# A nanobody against a death-on-curing family toxin

The target was a type II toxin-antitoxin system death-on-curing family toxin from Companilactobacillus.

Target sequence: MTKNIKYLSAKEIAIINLGIVGDRHRIKFPNKLEIVETIPKSDFFGKEMYDTIAKKAGILFIKLINLHCFDDGNKRTALISLDMFLDRNGFIINLSESELAEFAIRIAKTDERNLSYDEIYRYIEKNIIYKTFS

Starting nanobody, numbered sequentially along the chain: QVQLVESGGGLVQAGGSLRLSCAASGSISNVIVRGWYRQAPGKQRELVAVIISRRVTSYADSVEGRSTISSDNAKNTVYLQLSSLKPEDTAVYYCNAYFPSEEDPDDVDEYWGQGTQVTVSS

Predicted structure:
Amino acid sequence: MTKNIKYLSAKEIAIINLGIVGDRHRIKFPNKLEIVETIPKSDFFGKEMYDTIAKKAGILFIKLINLHCFDDGNKRTALISLDMFLDRNGFIINLSESELAEFAIRIAKTDERNLSYDEIYRYIEKNIIYKTFS
Amino acid sequence: QVQLVESGGGLVQAGGSLRLSCAASGSISNVIVRGWYRQAPGKQRELVAVIISRRVTSYADSVEGRSTISSDNAKNTVYLQLSSLKPEDTAVYYCNAYFPSEEDPDDVDEYWGQGTQVTVSS
């Protein structure tokens, strides 16, 4: 069971989108944004559906890309939200901006029914490192 | 409970440069977004530049290519470097920041500085 995870709220994700697109900021689907907020916390009768940091980060990222909560900047909002979620929980994603953008594009271009969720989670797990302090 | 204090404004000739600073009184470890806005007399406040962590910046079209936002997180400070200044850049420049609410984890608190005047002479 994961403990003390610091999640992003729907309002925080909306502020990230505001920061990215400025005057073009508009929440197109507020109910979908609420789903994005809650899905990483999901459980079935006390068992977490996303029981690692990588799975939580992955489902947040996938849903932000695919649910189109905003009029603009959905992929960029997903990238920054992923980065912020990991950072808040003590991780750094060790991928370049171009690698992250390519990753987001592959997810966006794949029918969600055909996504390999486990492959996405493993890709995140392989590419995150625990923050160390000096 | 965070206070933001801007500095670095002043009078500058057209074509010149200024560096604005915004120091936060407390920890910025949980900050979501920091940004700069400006308001010219008789106009609405407008976004100038935004920084989210160290990786993402956003700029208004009116200042793109003439401004750079950056941060020194050890000093809890964000900067706005303005160059090639024009008389239409004359405004009060405000720093703002968004933080998760301490009282309600599903809410966001918004903080603003008191502003610093930038005046660009022709």

All structures and binding outcomes described here were computed predictions, not measurements.

## CDR1 and CDR2 against the target's helices

The first design made I32→T in the binder's CDR1, where isoleucine lay against target E12, I15 and M84. Predicted binding was sharply down. Threonine held no steady contact and the pose shifted, suggesting that the starting binder relied on this hydrophobic anchor.

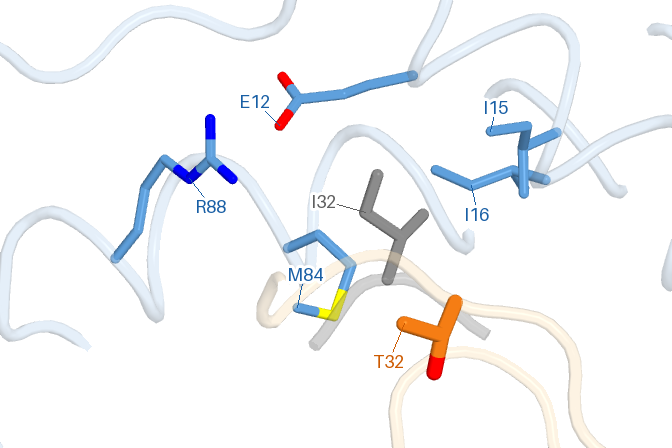
Binder I32→T near target E12, I15 and M84, with the old side chain gray, the new one orange and target residues blue. In every panel, a dashed line is a polar contact in that particular model; some don't hold up in repeat predictions, and the text doesn't count them.

Next came I52→V + D106→T + D107→A. In CDR2, I52 touched target I16 and I80; in CDR3, D106 sat near the like-charged target E37 and D107 formed a salt bridge with target K11. The combination greatly weakened modelled binding. V52 lost target I16, A107 lost the bridge, and T106 only grazed target K11. Those losses probably outweighed any relief from charge repulsion.

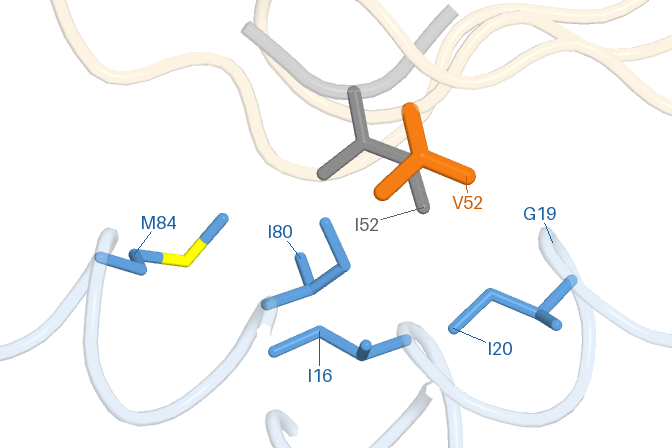
Binder I52→V near target I16, I20 and I80.

V33→T altered a CDR1 residue resting on target I15. For predicted binding it was beneficial, and this became the working design. Threonine, shaped like valine but carrying a hydroxyl, kept that contact. Binder I52 gained target I20 while binder V108 lost target I15, so a small resettling may have helped.

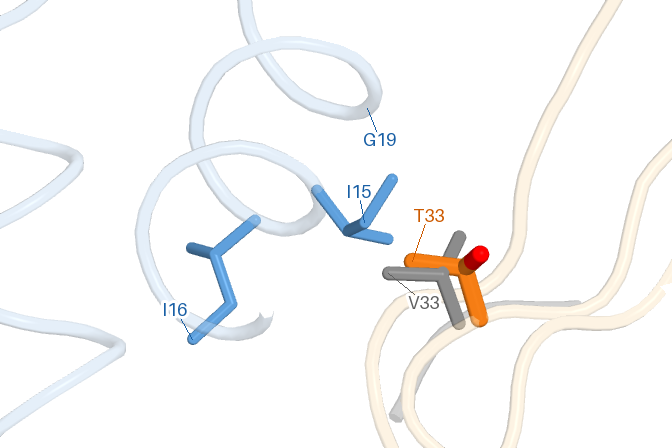
Binder V33→T near target I15, I16 and G19.

I52→F + S53→H changed two CDR2 neighbours: I52 contacted target I16, G19, I20 and I80, while S53 only brushed target M84. Compared with the working design, the pair produced tighter predicted binding and was kept. F52 covered the same hydrophobic patch. H53 hydrogen-bonded to target D83 and lay against D83, M84 and D87, while binder R54 gained a salt bridge to target D83. Fuller packing and new polar contacts could both have contributed.

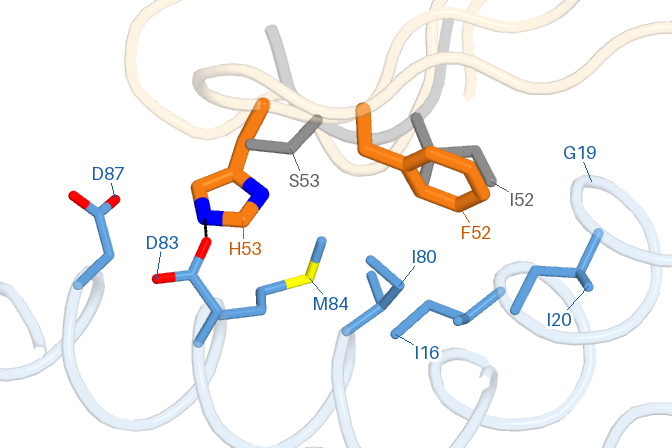
Binder I52→F + S53→H near target I16, I20, I80, D83, M84 and D87.

I32→T + V56→A + F99→V spanned all three CDRs. I32 touched target E12, I15 and M84, V56 touched target I80, and F99 had no lasting contact. The trio pushed predicted binding upward and was carried forward. This time T32 retained all three neighbours and added a hydrogen bond to target E12; A56 scarcely reached target I80, and V99 stayed unengaged. The altered surroundings may have accommodated threonine, but no single change could be credited.

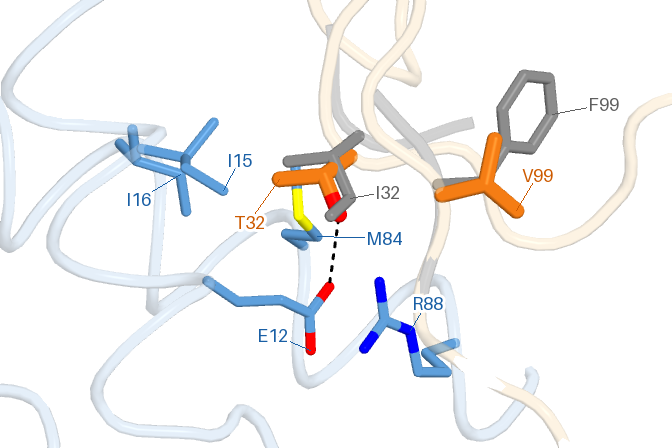
Binder I32→T + F99→V, with target E12, I15 and M84.

T32→I + F52→I restored two starting residues, replacing the hydrogen-bond partner of target E12 and the ring on target I16, G19, I20 and I80. The prediction was that binding went down. I32 lacked the hydrogen bond and no longer reached target M84. I52 kept the ring's neighbours, but binder framework residue L47 lost target G19. Either reversion could have loosened the fit.

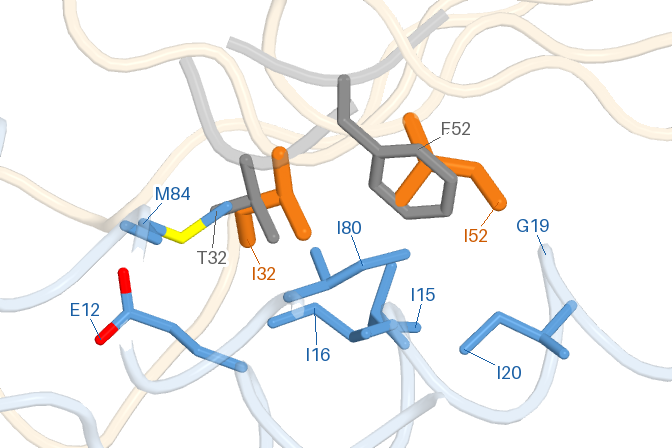
Binder T32→I + F52→I near target E12, I15, I16, I20 and I80.

## Around target K11, E12 and I15

T33→I + Y98→S changed two binder residues facing target I15, which T33 by now only skimmed and Y98 in CDR3 leaned on. The pair weakened predicted binding. Both new residues touched target I15, but binder T32 lost it. Removing the aromatic surface or crowding CDR1 with isoleucine might have been responsible.

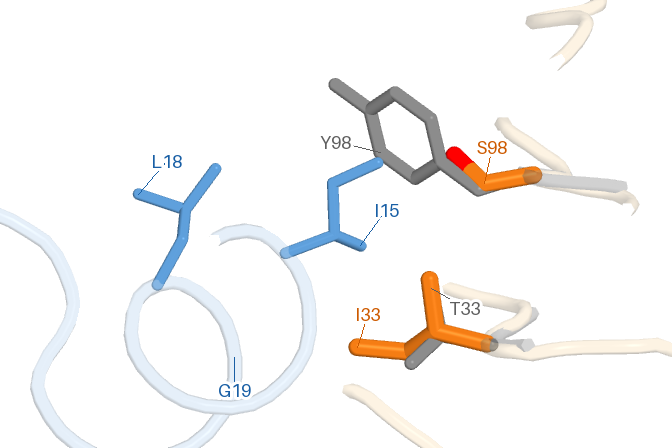
Binder T33→I + Y98→S near target I15, L18 and G19.

V108→Y enlarged a CDR3 residue that, in the working design, sat against target K11, E12 and I15. As far as modelled binding went, it was detrimental. Tyrosine kept target K11 and I15, but both it and binder P100 lost target E12, suggesting that the ring was too bulky for the loop to settle.

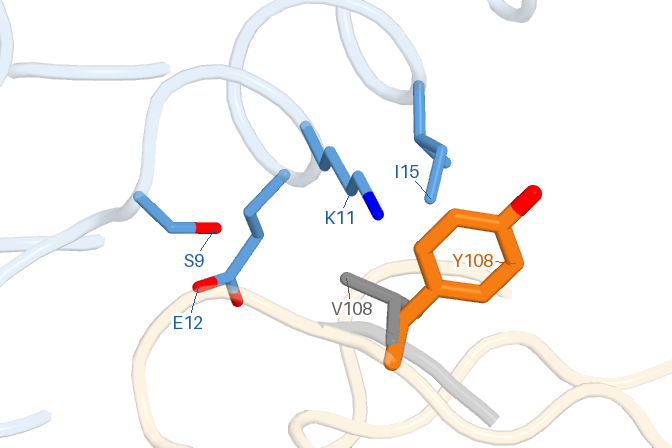
Binder V108→Y near target K11, E12 and I15.

V108→T replaced the same valine, beside target K11, E12 and I15, with a polar residue of similar size. Relative to the working design, it produced looser predicted binding. Threonine also lost target E12. Bulk alone therefore could not explain both results, and the site appeared to favor a side chain both compact and nonpolar.

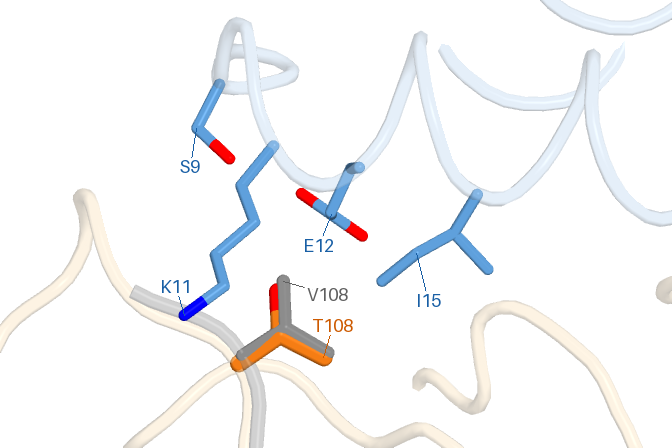
Binder V108→T near target K11, E12 and I15.

## The patch at target I20 and I80, and its edges

T32→I + F52→I + V99→F reverted the threonine bonded to target E12, the ring on the hydrophobic patch and a valine with no steady partner. This pushed computed binding downward. The hydrogen bond disappeared and binder L47 lost target G19 and G22, although binder A56 and S58 gained packing on target I80 and I20, respectively. F99 still made no lasting contact and apparently could not offset the other reversions.

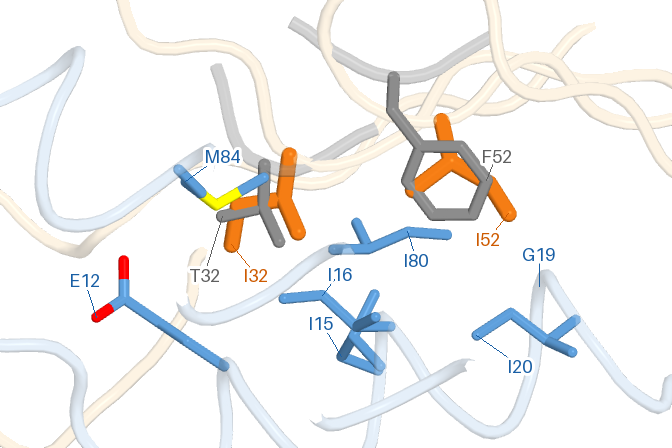
Binder T32→I + F52→I near target E12, I15, G19, I20 and M84.

F52→M + R54→K replaced the ring on target I16, G19, I20 and I80, and an arginine that bridged to target D83 while reaching D87 and I92. The predicted call was weaker binding. M52 lost target I16; K54 kept the salt bridge but lost target D87 and I92. Preserving hydrophobicity and charge seemed insufficient, perhaps because the flat ring or the broad guanidinium group covered more surface.

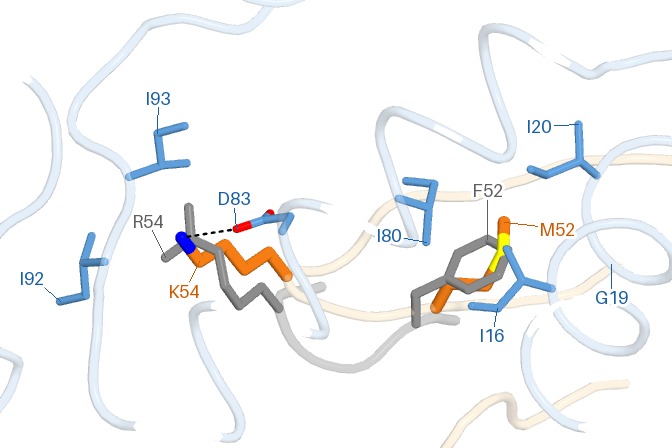
Binder F52→M + R54→K near target I16, I20, I80, D83 and I92.

S58→T added a methyl group to a CDR2 serine that hydrogen-bonded to the backbone of target G19 and I20. It had essentially no effect on predicted binding and was not kept. Threonine held the bond to target G19 and exchanged the other for packing on I20, plausibly an even trade.

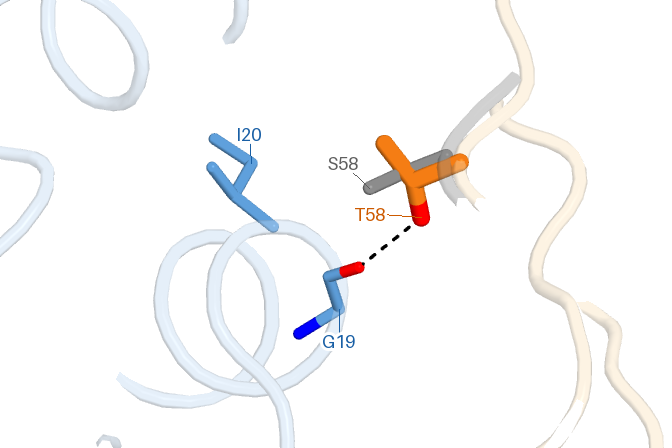
Binder S58→T near target G19 and I20.

F52→D + Y98→G removed two binder rings, one on the hydrophobic patch and one on target I15. For predicted binding this was severely detrimental. No reliable pose emerged, so new contacts could not be assigned. Placing a charge against nonpolar residues was a likely cost, as was losing the tyrosine's packing.

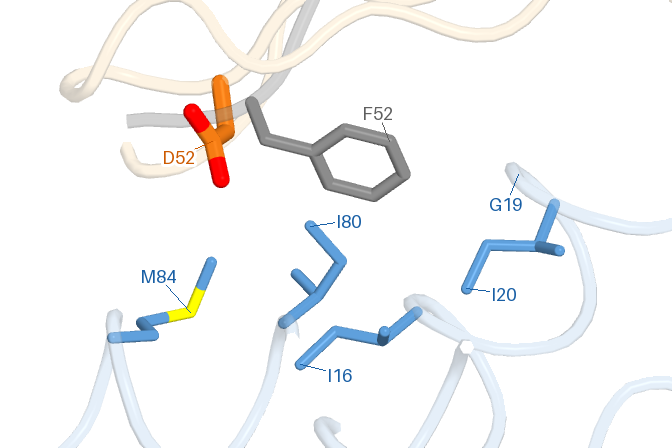
Binder F52→D, laid onto the earlier design's pose, near target I16, I20 and I80.

F52→I alone then changed the residue covering target I16, G19, I20 and I80. Against the working design, it produced looser modelled binding. Isoleucine reached the same residues, and binder R55 gained a salt bridge to target D83, but binder L47 lost target G19 and G22 and binder P100 lost target E12. This isolated a benefit from phenylalanine, which may have helped seat the wider binding face.

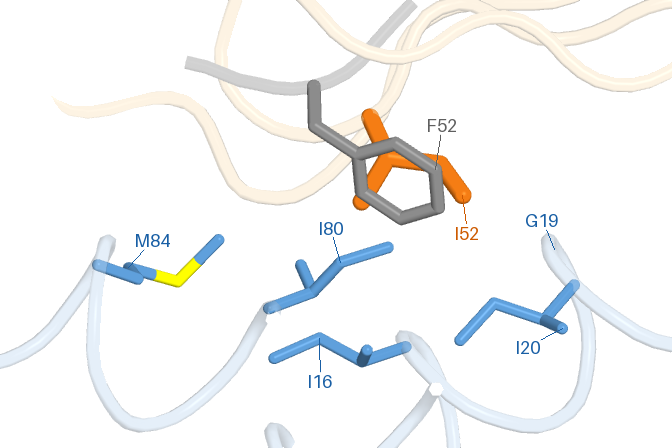
Binder F52→I near target I16, G19, I20 and I80.

S29→D + T32→I + S58→N changed an unengaged CDR1 serine, the threonine bonded to target E12 and the serine bonded to the backbone of target G19 and I20. Predicted binding moved almost nowhere, and the working design stood. D29 made no steady contact, I32 kept its packing without the hydrogen bond, and N58 held both backbone bonds while packing on target I20. Binder V108 lost target I15. Either the changes mattered little individually or their effects cancelled.

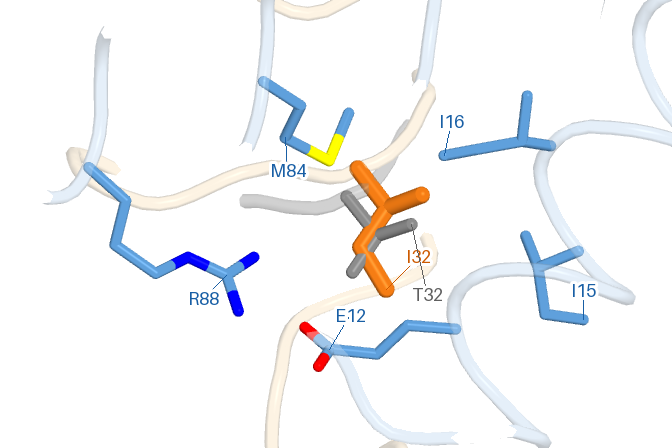
Binder T32→I near target E12, I15 and M84.

## The whole interface

The best design carried I32→T + V33→T + I52→F + S53→H + V56→A + F99→V. It was predicted to bind far better than the start, with a confidently modelled interface.

Final sequence: QVQLVESGGGLVQAGGSLRLSCAASGSISNVTTRGWYRQAPGKQRELVAVIFHRRATSYADSVEGRSTISSDNAKNTVYLQLSSLKPEDTAVYYCNAYVPSEEDPDDVDEYWGQGTQVTVSS

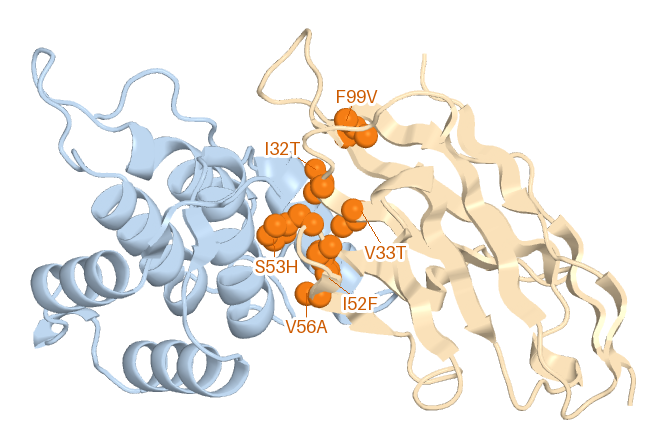
The final complex, with the target pale blue, the binder pale orange and side chains that differ from the start as orange spheres.

The predictions favored an aromatic ring at binder position 52, over target I16, G19, I20 and I80. Phenylalanine beat isoleucine directly, and designs that introduced valine, methionine or aspartate there alongside other changes all fell behind. Nearby, the favored arrangement had binder H53 and R54 offering a hydrogen bond and a positive charge to target D83, and binder L47 and V50 covering target G19. Position 58 tolerated small polar residues able to bond to the target's backbone.

Around target K11, E12 and I15, the predictions favored compact, nonpolar valine at binder position 108 and threonine over valine at 33. Binder Y98 and the D107 salt bridge looked worth preserving, though neither was tested alone. Position 32 depended on context: threonine was very costly in the starting binder but was accommodated later. The changes to avoid were a bulky or polar residue at 108, loss of the ring at 52 and, especially, a charge at 52 combined with removal of the side chain at 98.